# Shaping a nanobody against a plasmid stabilization protein

A phenylalanine sits on a strand near the target's N terminus, in a site that also takes in oily and charged side chains from neighbouring helices. The target is a plasmid stabilization system protein from the Patescibacteria group, and the binder is a nanobody. All structures and binding outcomes here are computed, and none has been measured.

Target sequence: MKIIFHKNFEKQYKKFPDKTKQKVKERNILFGKDPYDPILNNHALNGKYMGYRSISITGDIRIIYKFLDKDTALFSEIGTHSDLYS

Starting nanobody: EVQLVESGGGVVQPGGSLRLSCAASGFTFSNYIMYWYRQAAGIERELIASILHTIFTDYVDSVKGRFTISRDNSENTMYLQMNSLRAEDTGLYYCAAGYAYRGSSGRPEDIDYWGQGTLVTVSS

Predicted structure:
């Protein structure tokens, strides 16, 4: 699975503590192996994020992403539920 | 068939900079964690930096803030920008690759492919 990172995602990711960044890396590895692993809670979004999907990292932290094709994902945003949906 | 070819090593004065490159071929580059190791005389190889995709980077404490790992997946190339070089940075620098979805630990025994190394000498 090829993963492309939006500039917004990169800026948001850089602000997290190292412990959280490590968890993001672990979940990205799992996503590449199996994007539908139950621990990721991978699901389609609606409303503001229609056409995007969500995966869980730890606690309230989510990645908002979309498939560009069957082998490529665009990671668009990362943050807490309140940050992403406010 | 699989090749990792390092370049950019040389002799530099303390406080100077070098940029190393690692050109990769023969495997799907984007599926691999890329690593820089170094080996000083009489010491085991030391992992100094790693990168998964373009943003998941890690560094050993002794190089944090001075070295920057990066990669260009469209050119199948990894880089190491080394700034503020010190005598203790002298050594043979290796490019290495481990398959990302096996849960590579960055231990030498978990590495699938090694380069030949490029020599960096920091000397006045």
């Amino acid at each position: 699975m090829k993963i492309i990172f939006h500039k917004n995602f990169e800026k948001q990711y850089k602000k997290f503590p190292d412990k959280t960044k490590q968890k993001v890396k672990e979940r990205n590895i799992l996503f590449g192996k199996d994007p539908y692993d139950p621990i990721l809670n991978n699901h389609a979004l609606n409303g503001k994020y229609m056409g995007y999907r969500s995966i869980s990292i730890t606690g309230d932290i989510r990645i908002i992403y979309k498939f560009l094709d069957k082998d490529t994902a665009l990671f668009s945003e990362i943050g807490t539920h309140s940050d992403l949906y406010s | 068939e699989v090749q990792l070819v390092e370049s950019g090593g040389g002799v530099v004065q303390p406080g100077g900079s070098l940029r190393l490159s690692c050109a990769a071929s023969g495997f799907t580059f984007s599926n691999y964690i890329m690593y820089w190791y170094r080996q000083a005389a009489g010491i085991e190889r030391e992992l100094i930096a790693s990168i998964l995709h373009t943003i998941f980077t890690d560094y050993v404490d002794s190089v944090k803030g001075r070295f920057t790992i990066s990669r260009d997946n469209s050119e199948n190339t990894m880089y190491l920008q080394m700034n503020s070089l010190r005598a203790e940075d002298t050594g043979l620098y290796y490019c290495a690759a481990g398959y990302a979805y096996r849960g590579s630990s960055g231990r030498p025994e978990d590495i699938d492919y090694w380069g030949q190394g490029t020599l960096v000498t920091v000397s006045s």

Residues are numbered sequentially along each chain, not by an antibody scheme. Each mutant is made from the best design so far and compared with it.

## CDR2 at the target's strand and helices

Q: Binder Thr54, in the CDR2 loop, only grazes target Phe5. What does T54S do?

A: The swap is predicted to be tolerated, with no real gain, so Thr54 stays. Serine brushes target Phe5 and Glu10, and the missing methyl group probably contributes little.

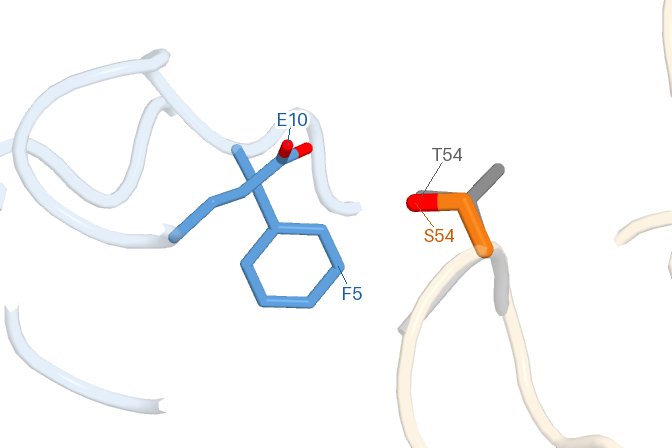
T54S beside target Phe5 and Glu10, with the old side chain gray, the new one orange and target residues blue. In every panel, a dashed line is a polar contact in that particular model; the discussion ignores those that don't recur across predictions.

Q: Binder His53 rests against Ile3 and Phe5 on the target's strand. How does H53V fare?

A: The modelled interface deteriorates. Valine has no reliable placement, so there are no new contacts to interpret, but it may be too short to cover the strand.

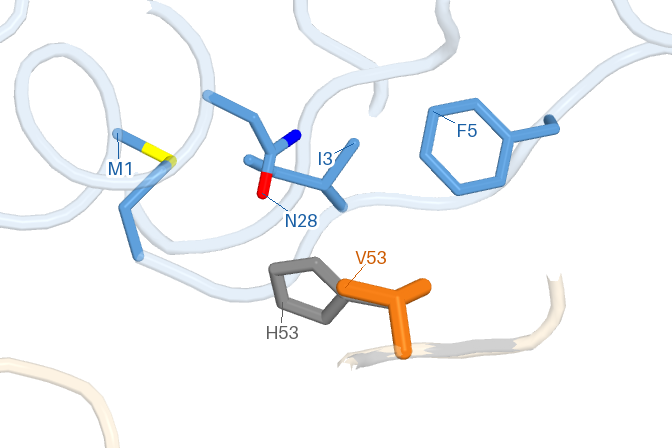
H53V with target Met1, Ile3, Phe5 and Asn28.

Q: What if the same histidine, lying on target Ile3 and Phe5, becomes glutamine in H53Q?

A: The modelled interface improves, and H53Q is carried forward. Gln53 keeps both strand contacts and adds a hydrogen bond to target Asn28, although binder Tyr101 loses its packing on target Ile29. Glutamine probably suits this spot because its methylene groups can lie on oily side chains while its amide reaches a polar partner.

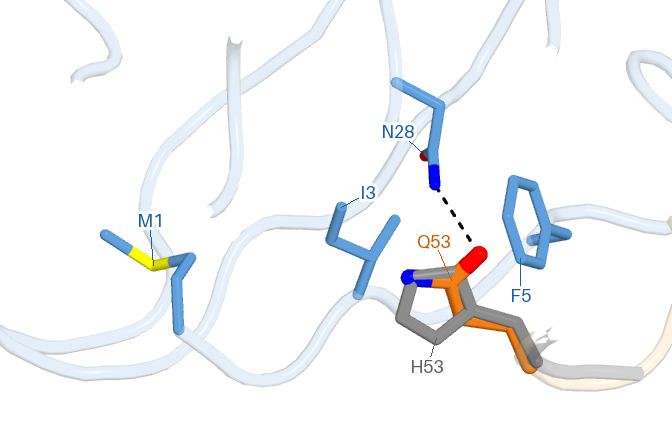
H53Q with target Met1, Ile3, Phe5 and Asn28.

Q: Binder Phe56 nestles among target Phe5, Tyr13, Val24, Lys25 and Asn28. What follows from F56G?

A: This swap is expected to reduce affinity sharply, and the mutant has no dependable pose. Glycine lacks a side chain, so it presumably leaves an empty space between the target's strand and helices.

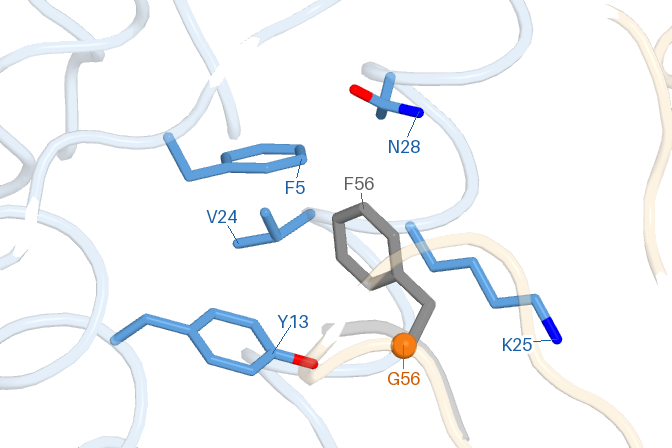
F56G laid onto the earlier design's pose, with target Phe5, Tyr13, Val24, Lys25 and Asn28.

Q: Binder Gln53 lies on target Ile3 and Phe5 and hydrogen-bonds to Asn28. What is the effect of Q53D?

A: It is predicted to be severely damaging. The aspartate's placement is uncertain. Its shorter reach is a likely problem, as is the cost of pulling a charged group out of water next to oily residues.

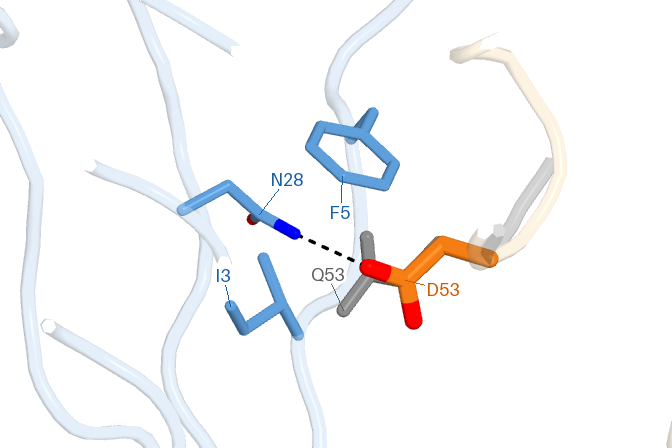
Q53D with target Ile3, Phe5 and Asn28.

## The target's N terminus and the hydrophobic patch

Q: In CDR1, binder Asn31 makes glancing contact with target Met1. Does N31D change anything?

A: The modelled interface holds about level, and Asn31 is retained. Aspartate also just brushes Met1, while binder Tyr101 regains contact with target Ile29. The charge probably costs little here because it can stay in water.

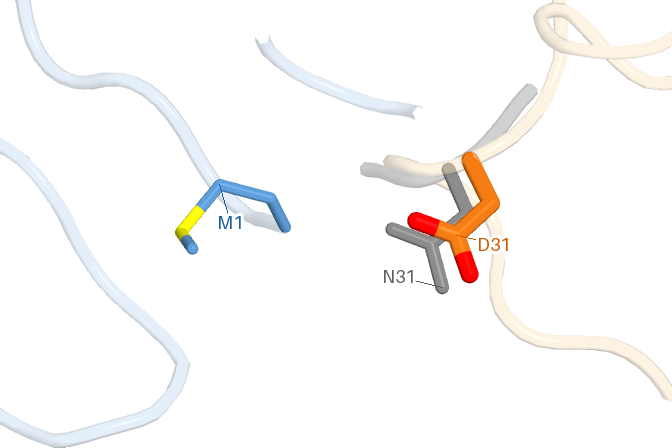
N31D next to target Met1.

Q: In CDR3, binder Tyr101 hydrogen-bonds to the backbone of target Met1 and leans on Gly32. What happens with Y101T?

A: The swap is expected to reduce affinity. Threonine makes no lasting contact with the target, probably because it cannot span the distance covered by tyrosine's ring and hydroxyl.

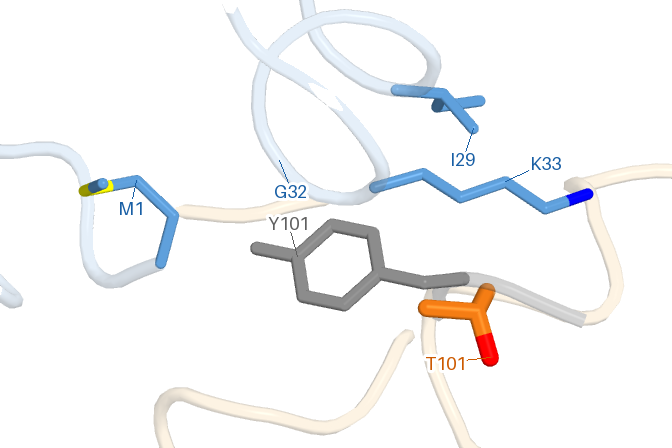
Y101T with target Met1, Ile29, Gly32 and Lys33.

Q: Binder Asn31 skims target Met1, while binder Phe56 meets target Phe5, Tyr13, Val24, Lys25 and Asn28. How do N31L and F56M fare together?

A: The pair is predicted to be damaging. Leu31 finds no steady partner. Met56 keeps most of the ring's neighbours, losing target Val24 and gaining Phe9. A flexible chain may fill this space less well than a flat ring, but the effects of the two swaps cannot be separated.

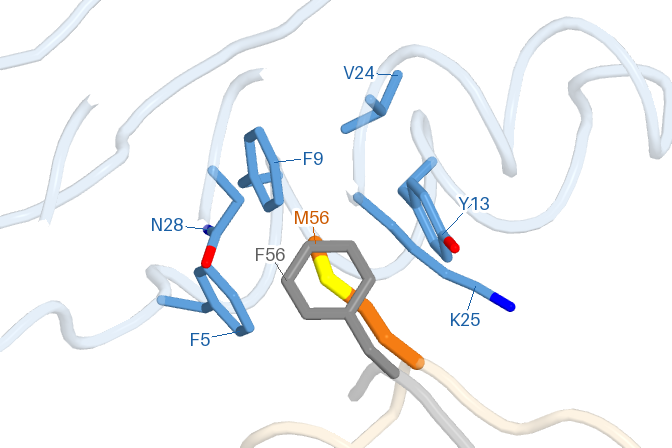
F56M with target Phe5, Phe9, Tyr13, Val24, Lys25 and Asn28.

Q: F56I puts a branched, oily side chain where the binder's ring contacts target Phe5, Tyr13, Val24, Lys25 and Asn28. What is the result?

A: The modelled interface deteriorates greatly, and no trustworthy pose emerges. Oiliness alone appears insufficient. Isoleucine branches close to the backbone and probably lacks the reach and flat shape of phenylalanine.

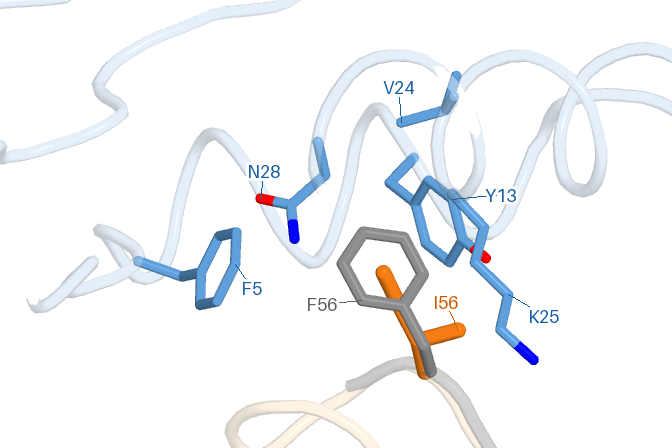
F56I laid onto the earlier design's pose, with target Phe5, Tyr13, Val24, Lys25 and Asn28.

Q: Binder Tyr101 links the target's Met1 backbone and Gly32. What does an amide do there, in Y101N?

A: This mutant is expected to have reduced affinity. Asn101 only grazes target Lys33, and a new hydrogen bond from binder Ser104 to target Lys25 does not make up the difference. Like threonine, asparagine seems too small to replace the ring.

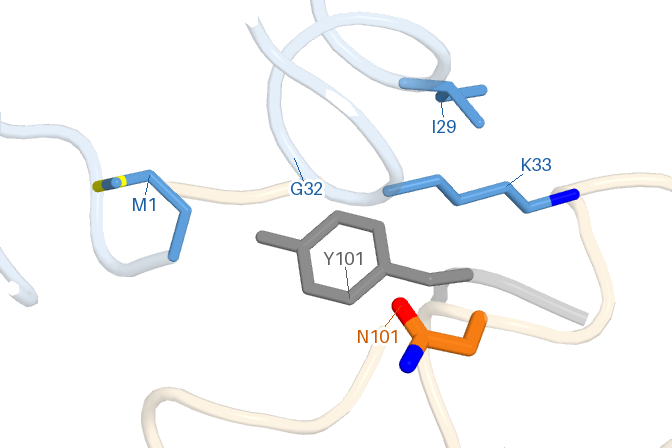
Y101N with target Met1, Ile29, Gly32 and Lys33.

## The strand's backbone and the target's lysines

Q: Binder Ser30 lightly touches target Lys2, and binder Ser104 has no steady target contact. What comes of combining S30V and S104D?

A: The combination is predicted to be advantageous, and both swaps are carried forward. Val30 packs against target Lys2, while Asp104 lies against target Lys25 and forms a salt bridge with it. New hydrogen bonds also reach the target's backbone, from binder Asn31 to Met1 and from binder Gln53 to Met1 and Ile3.

Lysine offers both an oily stem and a positive tip, so valine and aspartate are each plausible partners for it. Neither swap is tested alone, so neither can take the credit.

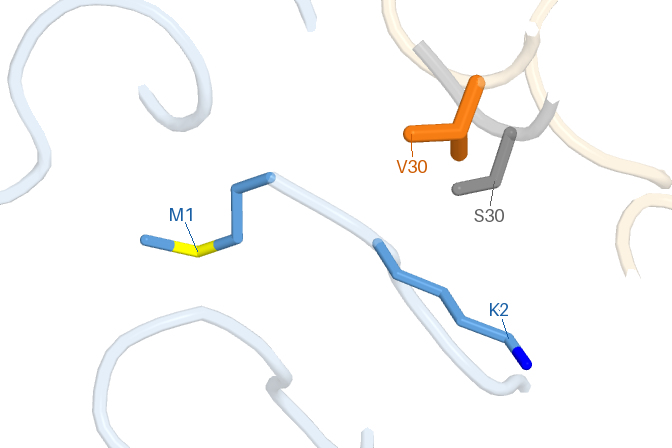
S30V with target Met1 and Lys2.

Q: Binder Gln53 now bonds to the backbone of target Met1 and Ile3 while resting on Ile3 and Phe5. How does Q53N fare?

A: A large reduction in affinity is expected, and the asparagine cannot be placed with confidence. It carries the same amide on a chain one methylene shorter, which suggests that reach matters here even when no charge is involved.

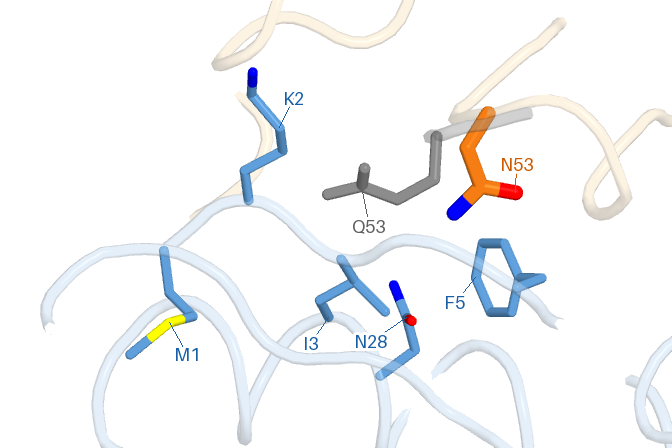
Q53N with target Met1, Lys2, Ile3, Phe5 and Asn28.

Q: Q53L places a hydrocarbon where the binder's glutamine contacts target Ile3 and Phe5 and bonds to the nearby backbone. What follows?

A: The modelled interface deteriorates. Leu53 still covers Ile3 and Phe5, but its side chain cannot form hydrogen bonds. Binder Val30 also loses its packing on target Lys2, and binder Asn31 its bond to target Met1, so glutamine may help hold CDR1 in position.

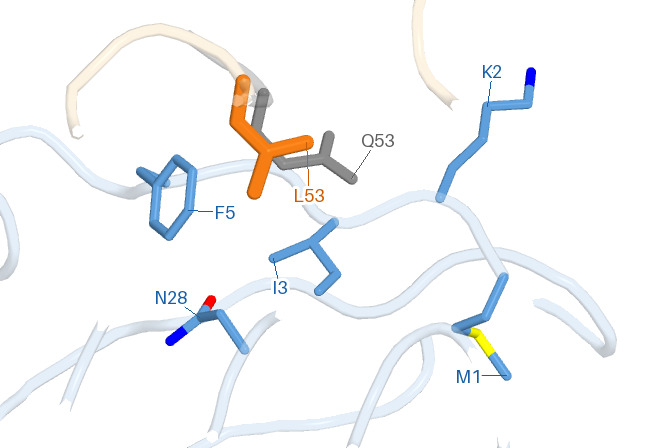
Q53L with target Met1, Lys2, Ile3, Phe5 and Asn28.

Q: Binder Asp58 forms a salt bridge with target Lys25. What does the longer acid of D58E do?

A: It is predicted to be tolerated, and the best design so far keeps Asp58. Glutamate makes the same salt bridge, probably because the flexible lysine can adjust to either length.

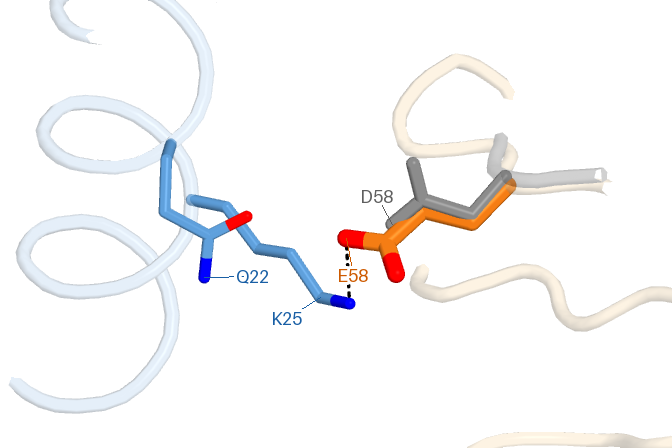
D58E with target Gln22 and Lys25.

Q: Binder Gly103 skims target Ile29, and binder Asp104 pairs with target Lys25. What happens with G103V and D104E together?

A: The pair is predicted to be highly damaging. Neither new residue keeps a steady target contact, so this salt bridge disappears, and binder Gln53 loses its bond to the backbone of target Ile3. Valine may disfavor a loop shape that glycine allows, or glutamate may misplace the charge. This mutant cannot distinguish the two.

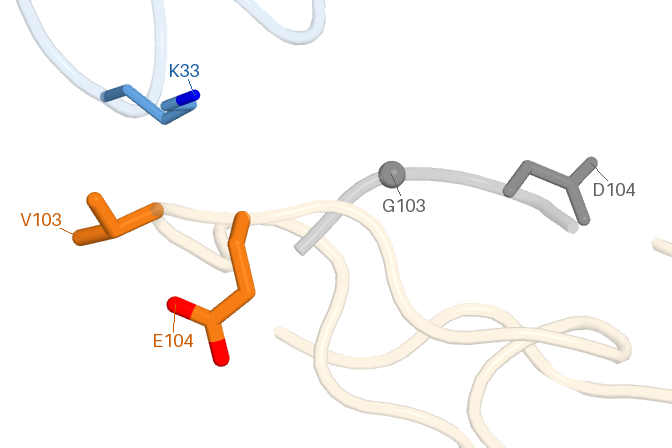
G103V and D104E near target Lys33, with the old binder laid onto the new pose.

## CDR2 across the helices and strand

Q: Binder Ile55 sits against target Phe5, Phe9, Glu10 and Tyr13. What is the effect of I55A?

A: The modelled interface deteriorates markedly, leaving no reliable pose. Alanine's lone methyl group probably cannot cover the largely aromatic surface that isoleucine shields from water.

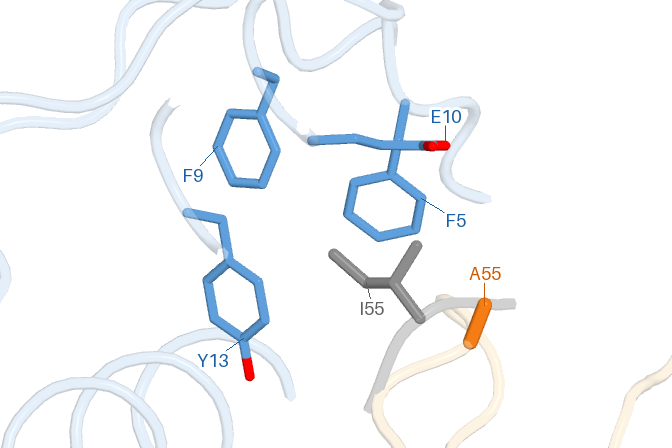
I55A laid onto the earlier design's pose, with target Phe5, Phe9, Glu10 and Tyr13.

Q: Binder Leu52 contacts Lys25 and Ile29 on a target helix. How does L52Y fare?

A: The swap is expected to enhance affinity greatly and is carried forward. Tyr52 keeps target Ile29 and packs against Asn28 in place of Lys25. Its broad ring may fit the helix surface more closely, though this modest change in contacts does not explain the size of the gain.

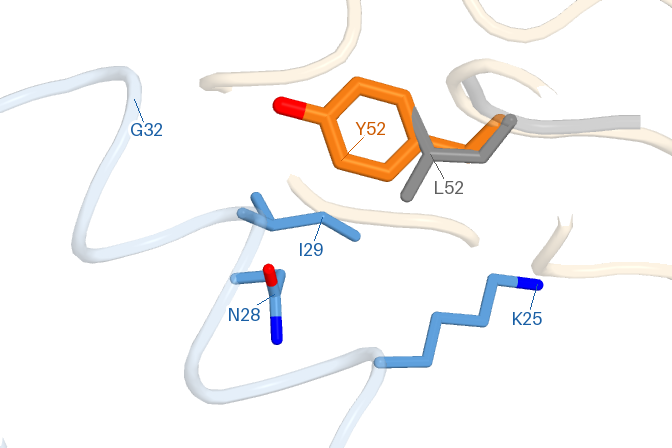
L52Y with target Lys25, Asn28, Ile29 and Gly32.

Q: Binder Gln53 still bonds to the backbone of target Met1 and Ile3 and lies on Ile3 and Phe5. What does Q53M, of similar length, do?

A: It is predicted to be damaging. Met53 preserves the packing but not the hydrogen bonds. Binder Val30 also loses its packing on target Met1, and binder Asn31 its bond to that residue's backbone. The position appears to need the amide as well as the length.

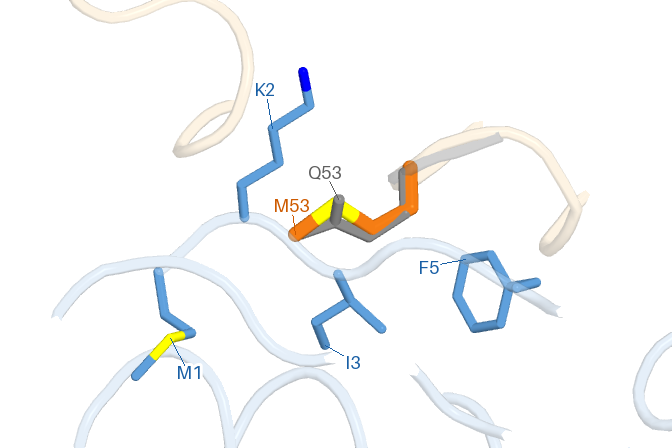
Q53M with target Met1, Lys2, Ile3 and Phe5.

## The whole interface

The best design overall carries S30V, L52Y, H53Q and S104D. Its modelled interface improves greatly on that of the starting nanobody and is predicted with confidence.

Final nanobody: EVQLVESGGGVVQPGGSLRLSCAASGFTFVNYIMYWYRQAAGIERELIASIYQTIFTDYVDSVKGRFTISRDNSENTMYLQMNSLRAEDTGLYYCAAGYAYRGDSGRPEDIDYWGQGTLVTVSS

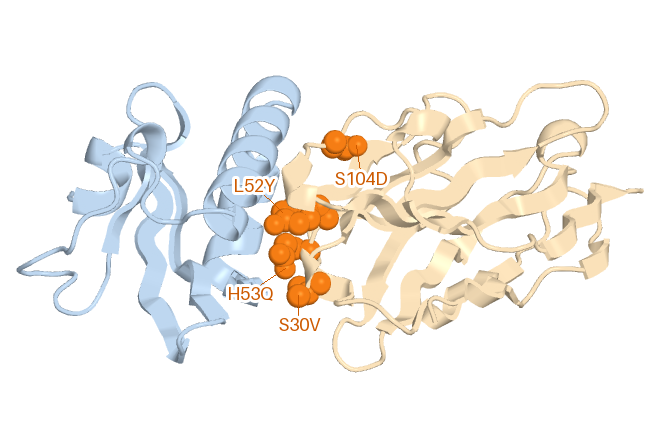
The final complex, with the target pale blue, the binder pale orange and the side chains that differ from the start as orange spheres.

The predictions favor an interface built around the binder's CDR2. They prefer tyrosine at 52 along the target helix bearing Asn28 and Ile29, a bulky oily residue such as isoleucine at 55, and phenylalanine at 56 against target Phe5 and Tyr13. At binder position 53 they favor glutamine, which both covers the target's strand and bonds to its backbone.

Around this core, they favor keeping binder Tyr101, which reaches target Met1, Gly32 and Lys33, and either acid at binder position 58, facing target Lys25. Binder Val30 and Asp104 are favored as a pair. The binder also tolerates serine at 54 and aspartate at 31, although the latter is tried only before Asn31 gains its hydrogen bond.

The predictions disfavor shrinking binder residues 55 or 101, replacing the ring at 56, putting a shorter or purely nonpolar side chain at 53, and combining G103V with D104E.